# Mutating a minibinder against ribosomal protein L22-A

The surface covered by this 80-residue helical minibinder combined a helix rich in lysine and tyrosine with neighbouring loops bearing aromatic and acidic side chains. It belonged to the target, 60S ribosomal protein L22-A from Hanseniaspora. All structures and outcomes here came from a model's predictions, with nothing measured in a lab.

Target sequence: MAPISARKQKITKTFFIDVSSPVENEIIDSADYVKFLVENIKVEGLKGNLGKAVSVKEENNVVTVVSTVKLSGKYLKYLTKKYLKRASLKEWIRFSSASKVNSYKLSFYQSEQDDVEEEIEEIDVE

Starting binder, the first lead: GEEEEEEEEELLAMAKYYGEPDFVRVMREDEEEEEEIKRNGRYSKEQLKKMIASLKEYIKKNGAKKILIEYLIYLRKQLQ

Predicted starting complex, target first:
Amino acid sequence: MAPISARKQKITKTFFIDVSSPVENEIIDSADYVKFLVENIKVEGLKGNLGKAVSVKEENNVVTVVSTVKLSGKYLKYLTKKYLKRASLKEWIRFSSASKVNSYKLSFYQSEQDDVEEEIEEIDVE
Amino acid sequence: GEEEEEEEEELLAMAKYYGEPDFVRVMREDEEEEEEIKRNGRYSKEQLKKMIASLKEYIKKNGAKKILIEYLIYLRKQLQ
Repeated sequence: MAPISARKQKITKTFFIDVSSPVENEIIDSADYVKFLVENIKVEGLKGNLGKAVSVKEENNVVTVVSTVKLSGKYLKYLTKKYLKRASLKEWIRFSSASKVNSYKLSFYQSEQDDVEEEIEEIDVE
Repeated sequence: GEEEEEEEEELLAMAKYYGEPDFVRVMREDEEEEEEIKRNGRYSKEQLKKMIASLKEYIKKNGAKKILIEYLIYLRKQLQ
């Protein structure tokens, strides 16, 4: 019995990660971050196995991840935290939800006194 | 409670699916930090000291930039 090929999902998801803040402040190199994601996203349990299933591109300090296999924002957060730890940024650079679904951003940790409405993680805008 | 057990099972399933053995630990640490900030509206003094120490080490290794010095001053004010 070989159900492997019959189990593949044809769901395409697109994620956006805004890295403008740390890149404009010369703390992160966007190309290095993209390379990290390409090398570390596991498909079928294997690193470096993106093939046609996952695409990672950067333009205008926005990293776009397109996946036809199961991929979650939590996994992208996990990988990003590993990247930040490697770069010694983990303690003060935050990966958080942006205003749109499947959209995220990298930013400095700030207190609530900045009067930022970051808690607007409204999922179902519709 | 029981909701924590269901969330743990979900994180464990993700760890298995992605083949990332430290996934649960990393994500739970992150969730605890975010919940503390949301509950208190600010960082704890211990978290602030950790952030400041990390930032100072980064500046020592990579050089001072205006934005980093301003951020360090901001974090120190939060300790007061």

Mutation positions always refer to the binder.

## Variant 1

With E to R at position 32, Y to F at 43 and I to V at 67, the binder was predicted to bind more avidly than the starting design. In its loop, F43 kept tyrosine's contact with target Y109 and added Q110 and S111. On helix 4, V67 retained target N25 and gained F108, while position 32 had no consistent contact either way. Broader packing plausibly helped, and all three mutations entered the lead.

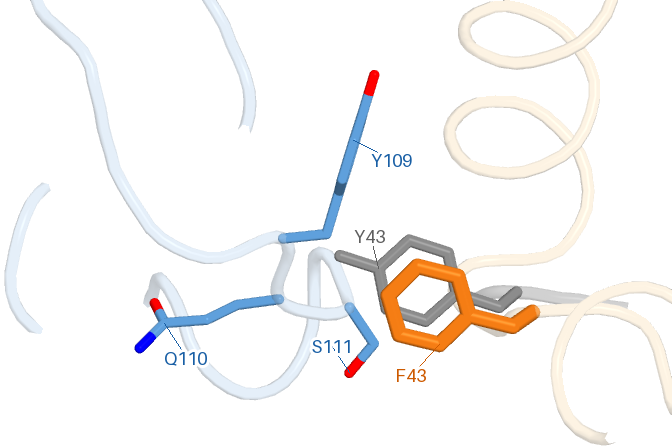
Y to F at position 43 beside target Y109, Q110 and S111, with the old side chain gray, the new one orange and target residues blue. Here and below, any dashes link polar atoms that lie close in one sampled model; only those that persist from model to model count as bonds in the text.

## Variant 2

Combining E to L at position 10 with E to D at 20 gave a worse predicted binder than the current lead. Helix 1 lost E10's salt bridge to target K74. The shorter D20 still paired with target K42 but lost the loop's hydrogen bonds to target Y75 and Y78, suggesting that reach mattered alongside charge. Both mutations were dropped.

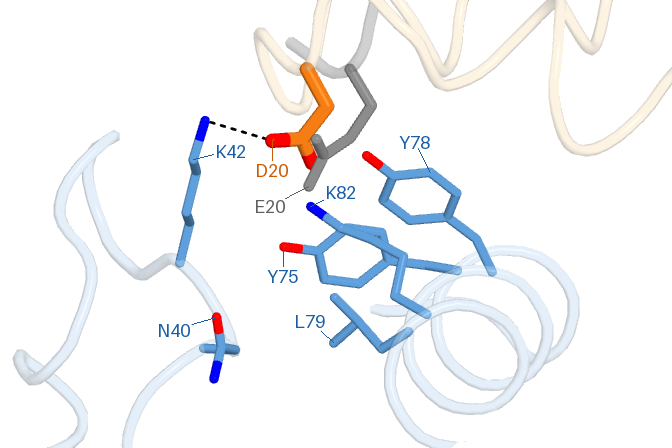
E to D at position 20 near target K42, Y75 and Y78.

## Variant 3

I read E to Y at position 29, K to E at 50 and Q to L at 78 as a predicted loss for binding. On helix 3, K50 had rested against target E91, whereas E50 made no lasting contact, perhaps because the two acids repelled. The other mutations removed marginal contacts with target K90 and S111. The lead stood.

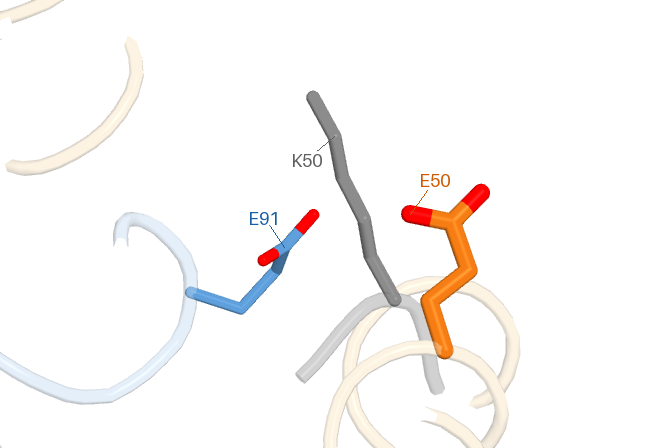
K to E at position 50 with target E91.

## Variant 4

For E to Y at position 31 plus K to R at 50, predicted binding improved on the current lead. R50 formed a salt bridge with target E91, where lysine had only packed. Arginine's long, broad charged group suits a carboxylate and seemed the likelier cause, since position 31 stayed out of steady contact. Both mutations were carried forward.

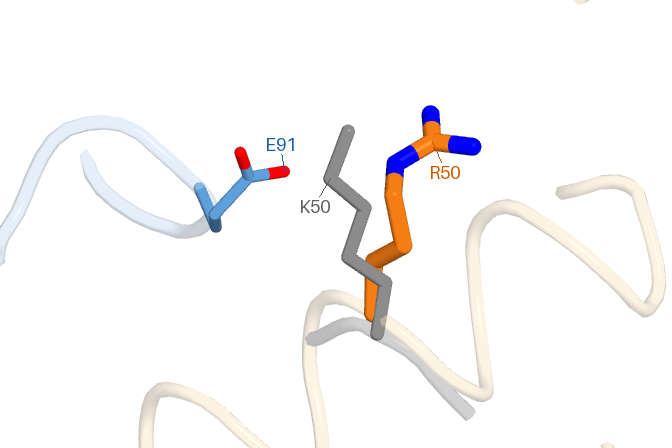
K to R at position 50 with target E91.

## Variant 5

The binder with D to F at position 30 and Y to F at 58 was expected to bind less avidly than the current lead. On helix 2, F30 still lay against target K77 and K81 but could not reproduce aspartate's salt bridges, the likely cost. F58 kept helix 3 against target L89 and W92 and added I27. Neither was retained.

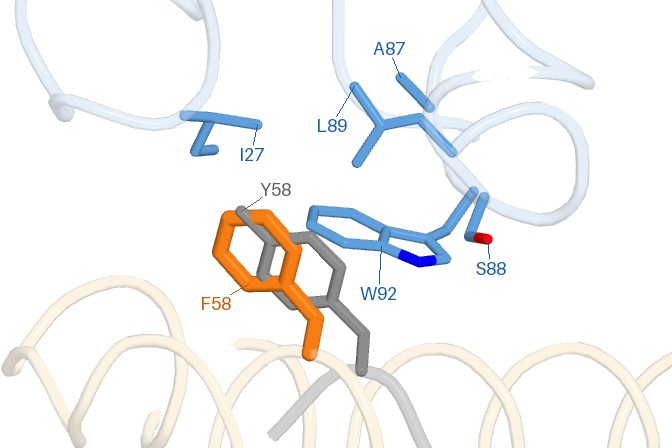
Y to F at position 58 near target I27, L89 and W92.

## Variant 6

The variant with D to R at position 22 and V to L at 67 was modelled as a worse binder than the current lead. Loop residue D22 had hydrogen-bonded to target Y78; R22 lost that and brought positive charge near target K82. L67 touched target N25 and F108 just as valine had, so I suspected the charge reversal. The lead was unchanged.

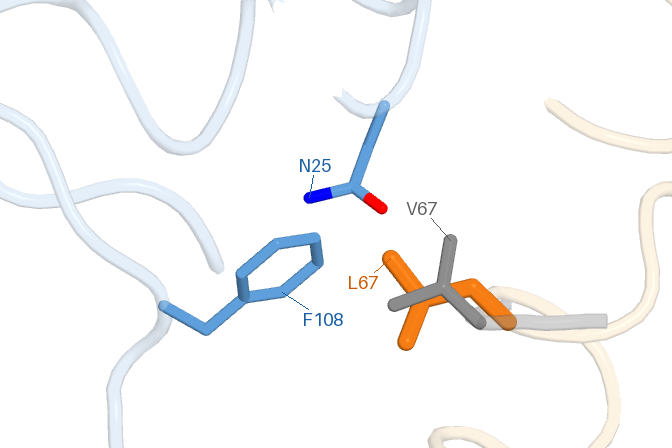
V to L at position 67 beside target N25 and F108.

## Variant 7

L to W at position 11 with K to R at 65 came out as a predicted gain for binding. In the loop before helix 4, R65 added a salt bridge to lysine's packing against target E26. W11 made no steady contact, but nearby binder residues E10 and M14 gained packing on target K74 and Y75, and binder D22 paired with target K82. Either mutation could have contributed, and both joined the lead.

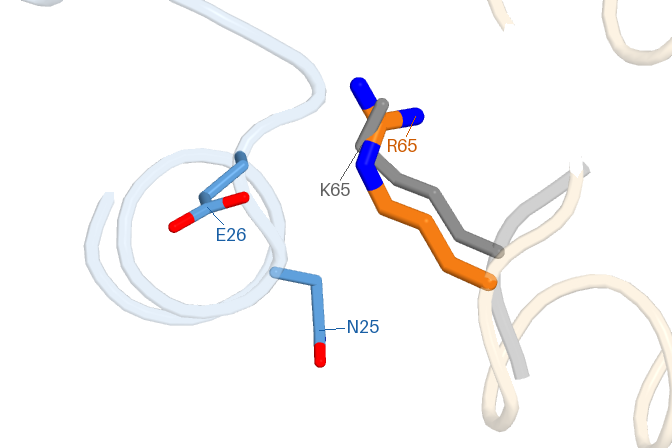
K to R at position 65 near target N25 and E26.

## Variant 8

With Y to F at position 58 and R to K at 65, predicted binding stayed about level with the current lead, which was kept. F58 again added target I27, and K65 held the salt bridge to target E26 this time. Either positive side chain apparently served there. The tolerance of F58 also pointed toward position 30 as the trouble in variant 5.

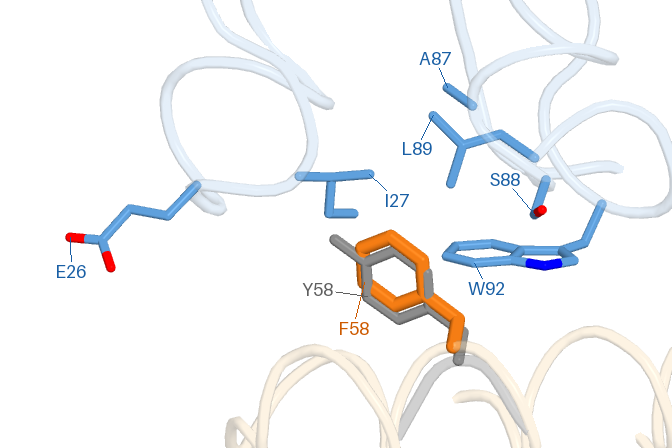
Y to F at position 58 among target I27, L89 and W92.

## Variant 9

The binder carrying E to G at position 2 and E to A at 46 was expected to bind about as avidly as the current lead. These sites, on helices 1 and 3, had no regular target contact before or after, which probably explained their tolerance. Neither mutation was adopted.

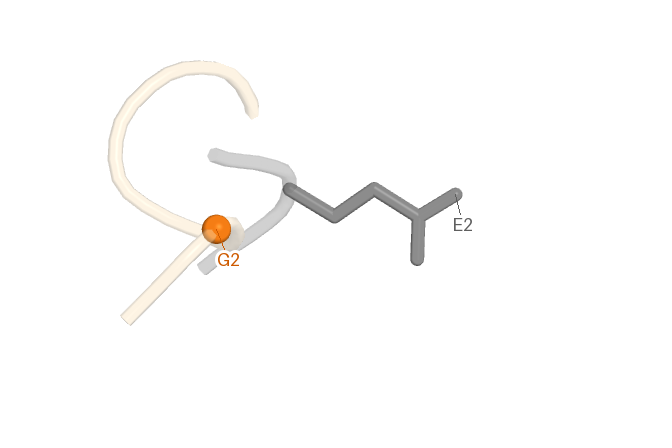
E to G at position 2, with no target residue close enough to draw.

## Variant 10

M to R at position 27 with Y to F at 71 made a far worse predicted binder than the current lead, and both were discarded. M27 had packed against target K74 and Y78, while Y71 on helix 4 touched target W92 and F108 and hydrogen-bonded to the Y109 backbone. The variant could not be placed reliably on the target. Putting arginine near a lysine and removing that hydroxyl were both plausible causes.

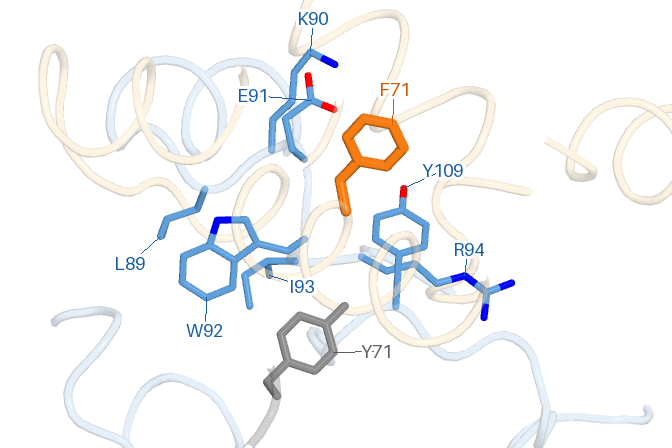
Y to F at position 71, with the variant laid onto the earlier design's pose near target W92 and Y109.

## Variant 11

I took F to W at position 43 with Y to H at 71 as a large predicted loss for binding. Of their former target partners, the bulkier W43 kept only Y109 and the smaller H71 only F108. Position 71 thus lost both W92 and the backbone hydrogen bond, suggesting that ring size and hydroxyl placement mattered, though W43 may have shared the blame. The lead stood.

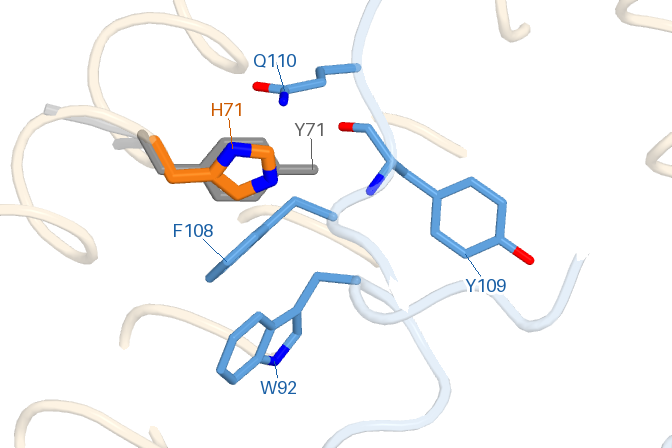
Y to H at position 71 near target W92, F108 and Y109.

## Variant 12

For G to E at position 19 plus F to E at 23, predicted binding deteriorated sharply from the current lead. G19's backbone had hydrogen-bonded to target K42, and F23 had packed against target Y75 and Y78. The glutamates found salt bridges, E19 with target K47 and both with K82, but the binder shifted and its Y18 left target L71 and S72. Charge pairing apparently could not replace the original fit, and neither mutation was kept.

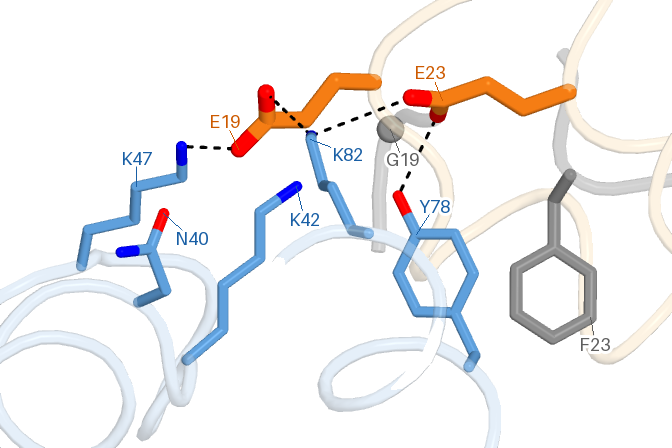
F to E at position 23 and G to E at 19 near target K42, K47, Y78 and K82, with the old binder laid onto the new pose.

## Variant 13

With E to S at position 7 and E to L at 20, the binder was predicted to bind less avidly than the current lead. S7 gave up helix 1's E7 salt bridge to target K74. L20 still touched target Y75 and Y78 but could neither hydrogen-bond to them nor pair with target K42, so packing alone seemed insufficient. Both were dropped.

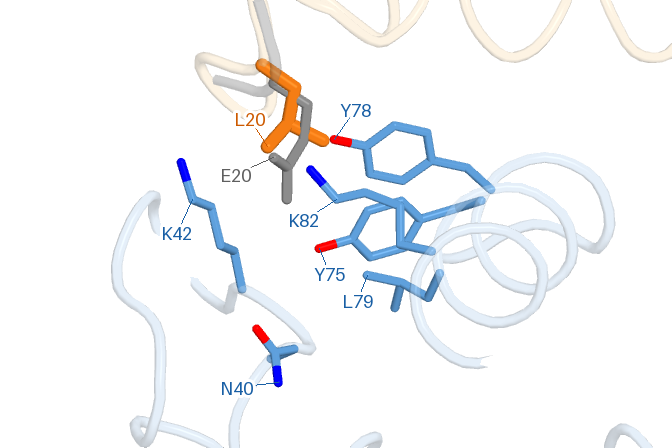
E to L at position 20 near target K42, Y75 and Y78.

## Variant 14

The variant with E to L at position 33 and L to K at 55 was a much worse predicted binder than the current lead, which remained. L33 traded a salt bridge with target K90 for packing on target Y109. K55 still touched target W92, but placed a charge where leucine had offered a nonpolar surface. Shielding that charge from water may have been costly.

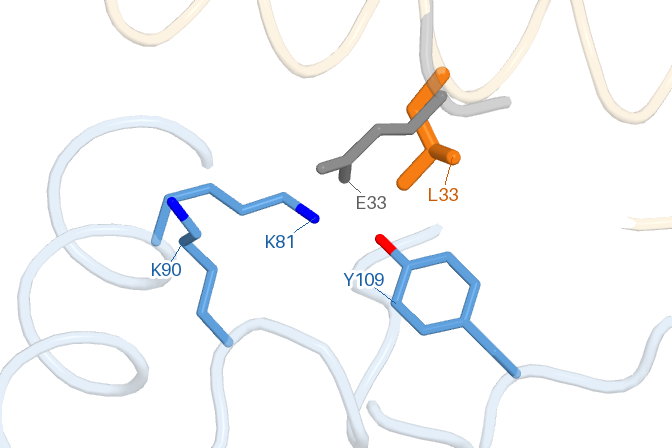
E to L at position 33 near target K81, K90 and Y109.

## Variant 15

D to E at position 30, Y to Q at 58 and Y to R at 74 amounted to a predicted loss for binding. E30 preserved the salt bridges to target K77 and K81. Q58 still met target L89 and W92, though without an aromatic face, while R74 only grazed target Q110 and lost the hydrogen bond to the S111 backbone. I suspected the tyrosine replacements; none of the three was kept.

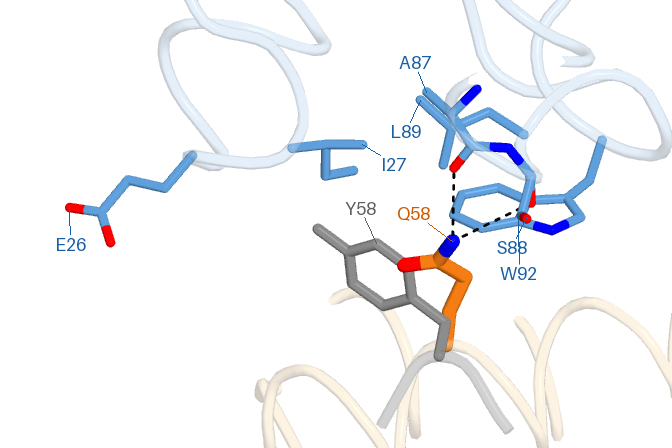
Y to Q at position 58 near target L89 and W92.

## Variant 16

For Y to K at position 17, F to L at 23 and S to A at 54, predicted binding fell below the current lead's. K17 lost tyrosine's hydrogen bond to the target K70 backbone, L23 lost contact with target Y75, and A54 lacked the hydroxyl that had bonded to target W92. Any of these could have mattered, and the lead stood.

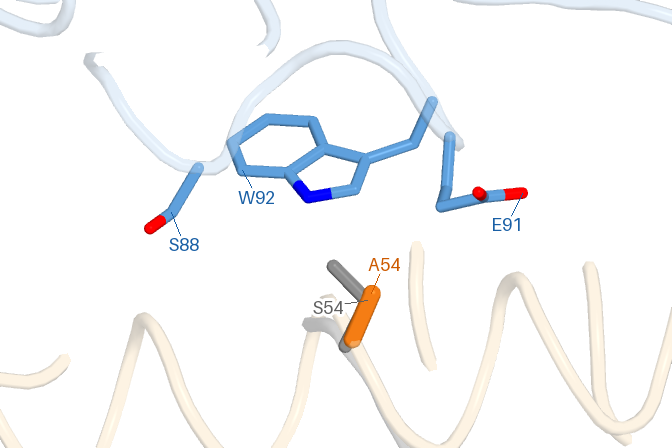
S to A at position 54 beside target S88, E91 and W92.

## Variant 17

The binder with E to R at position 20, R to G at 42 and Y to L at 58 was expected to bind less avidly than the current lead. R20 hydrogen-bonded to target N40 and Y75 but sat near target K42, K47 and K82, which probably repelled it. L58 kept target W92 but lost L89, and binder position 42 remained peripheral. All three were discarded.

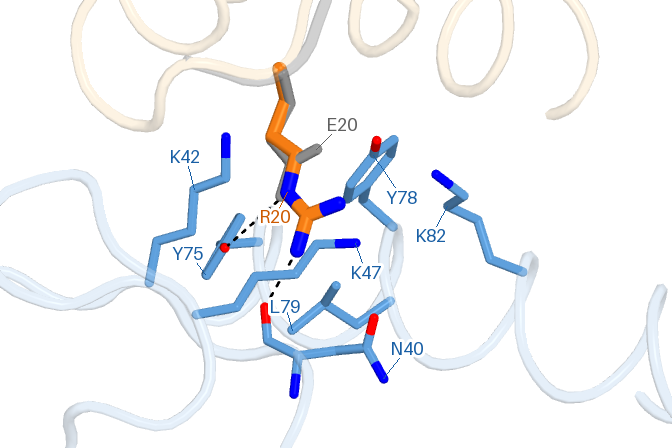
E to R at position 20 among target N40, K42, K47, Y75 and K82.

## Variant 18

Y to F at position 18 with Y to H at 74 gave about as good a predicted binder as the current lead, without replacing it. F18 kept helix 1 against target L71 and Y75 while losing the hydrogen bond to the S72 backbone, so the ring seemed more important than the hydroxyl. H74 exchanged target Q110 and S111 for a possibly compensating hydrogen bond to D114.

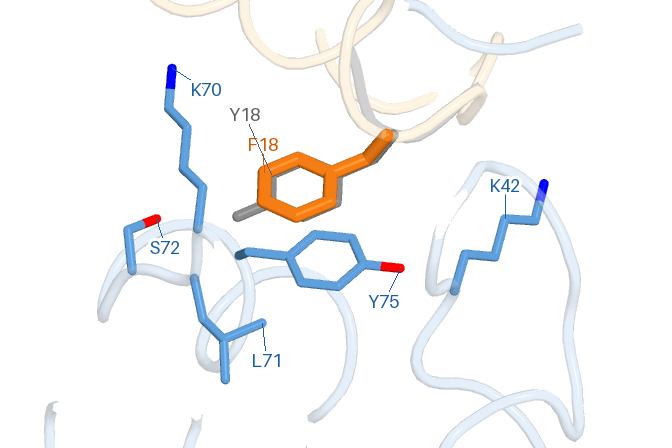
Y to F at position 18 near target L71, S72 and Y75.

## Variant 19

I saw E to A at position 7 with L to Q at 12 as a predicted non-event for binding, and the lead stayed. A7 lost the salt bridge to target K74, while position 12 had no steady contact either way. That bridge looked dispensable, making position 20 the likelier culprit in variant 13.

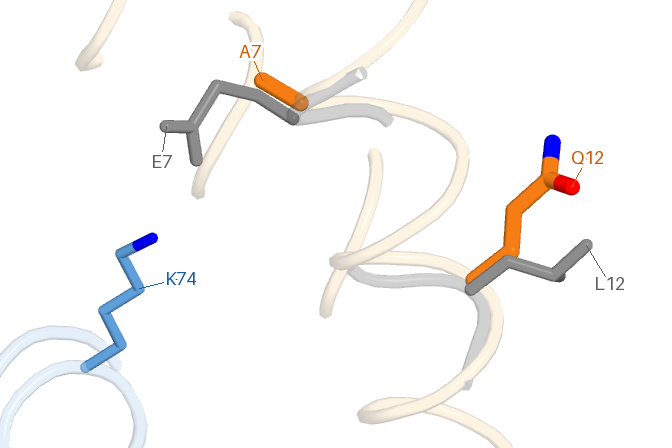
E to A at position 7 and L to Q at 12, with target K74.

## The resulting design

The best design overall was variant 7, which included the mutations from variants 1 and 4. It had a confidently modelled interface and was predicted to bind far better than the start.

Final sequence: GEEEEEEEEEWLAMAKYYGEPDFVRVMREDYREEEEIKRNGRFSKEQLKRMIASLKEYIKKNGARKVLIEYLIYLRKQLQ

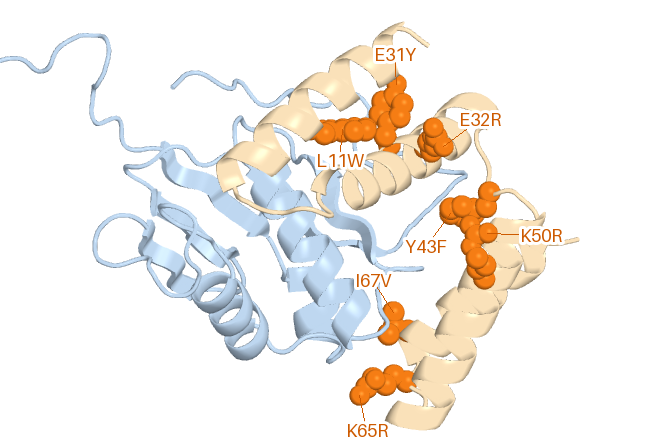
The whole final complex, with the target pale blue, the binder pale orange and side chains differing from the start as orange spheres.

## What this target wants

Along the target's lysine-rich face, the predictions favored acidic binder residues: glutamate at 20 to reach target K42, Y75 and Y78, and an acid at 30 for target K77 and K81. Binder G19, D22, F23 and M27 completed that patch. Around target W92 and its F108–S111 stretch, they favored binder F43, L55, Y71 and an aromatic ring at 58. Target E91 suited arginine at 50, while target E26 accepted arginine or lysine at 65.

Because the mutations came in groups, these assignments remain inferences. The predictions argued against positive charge at binder positions 20, 22, 27 and 55, against replacing Y71, and against trading the close fit of G19 and F23 for extra salt bridges.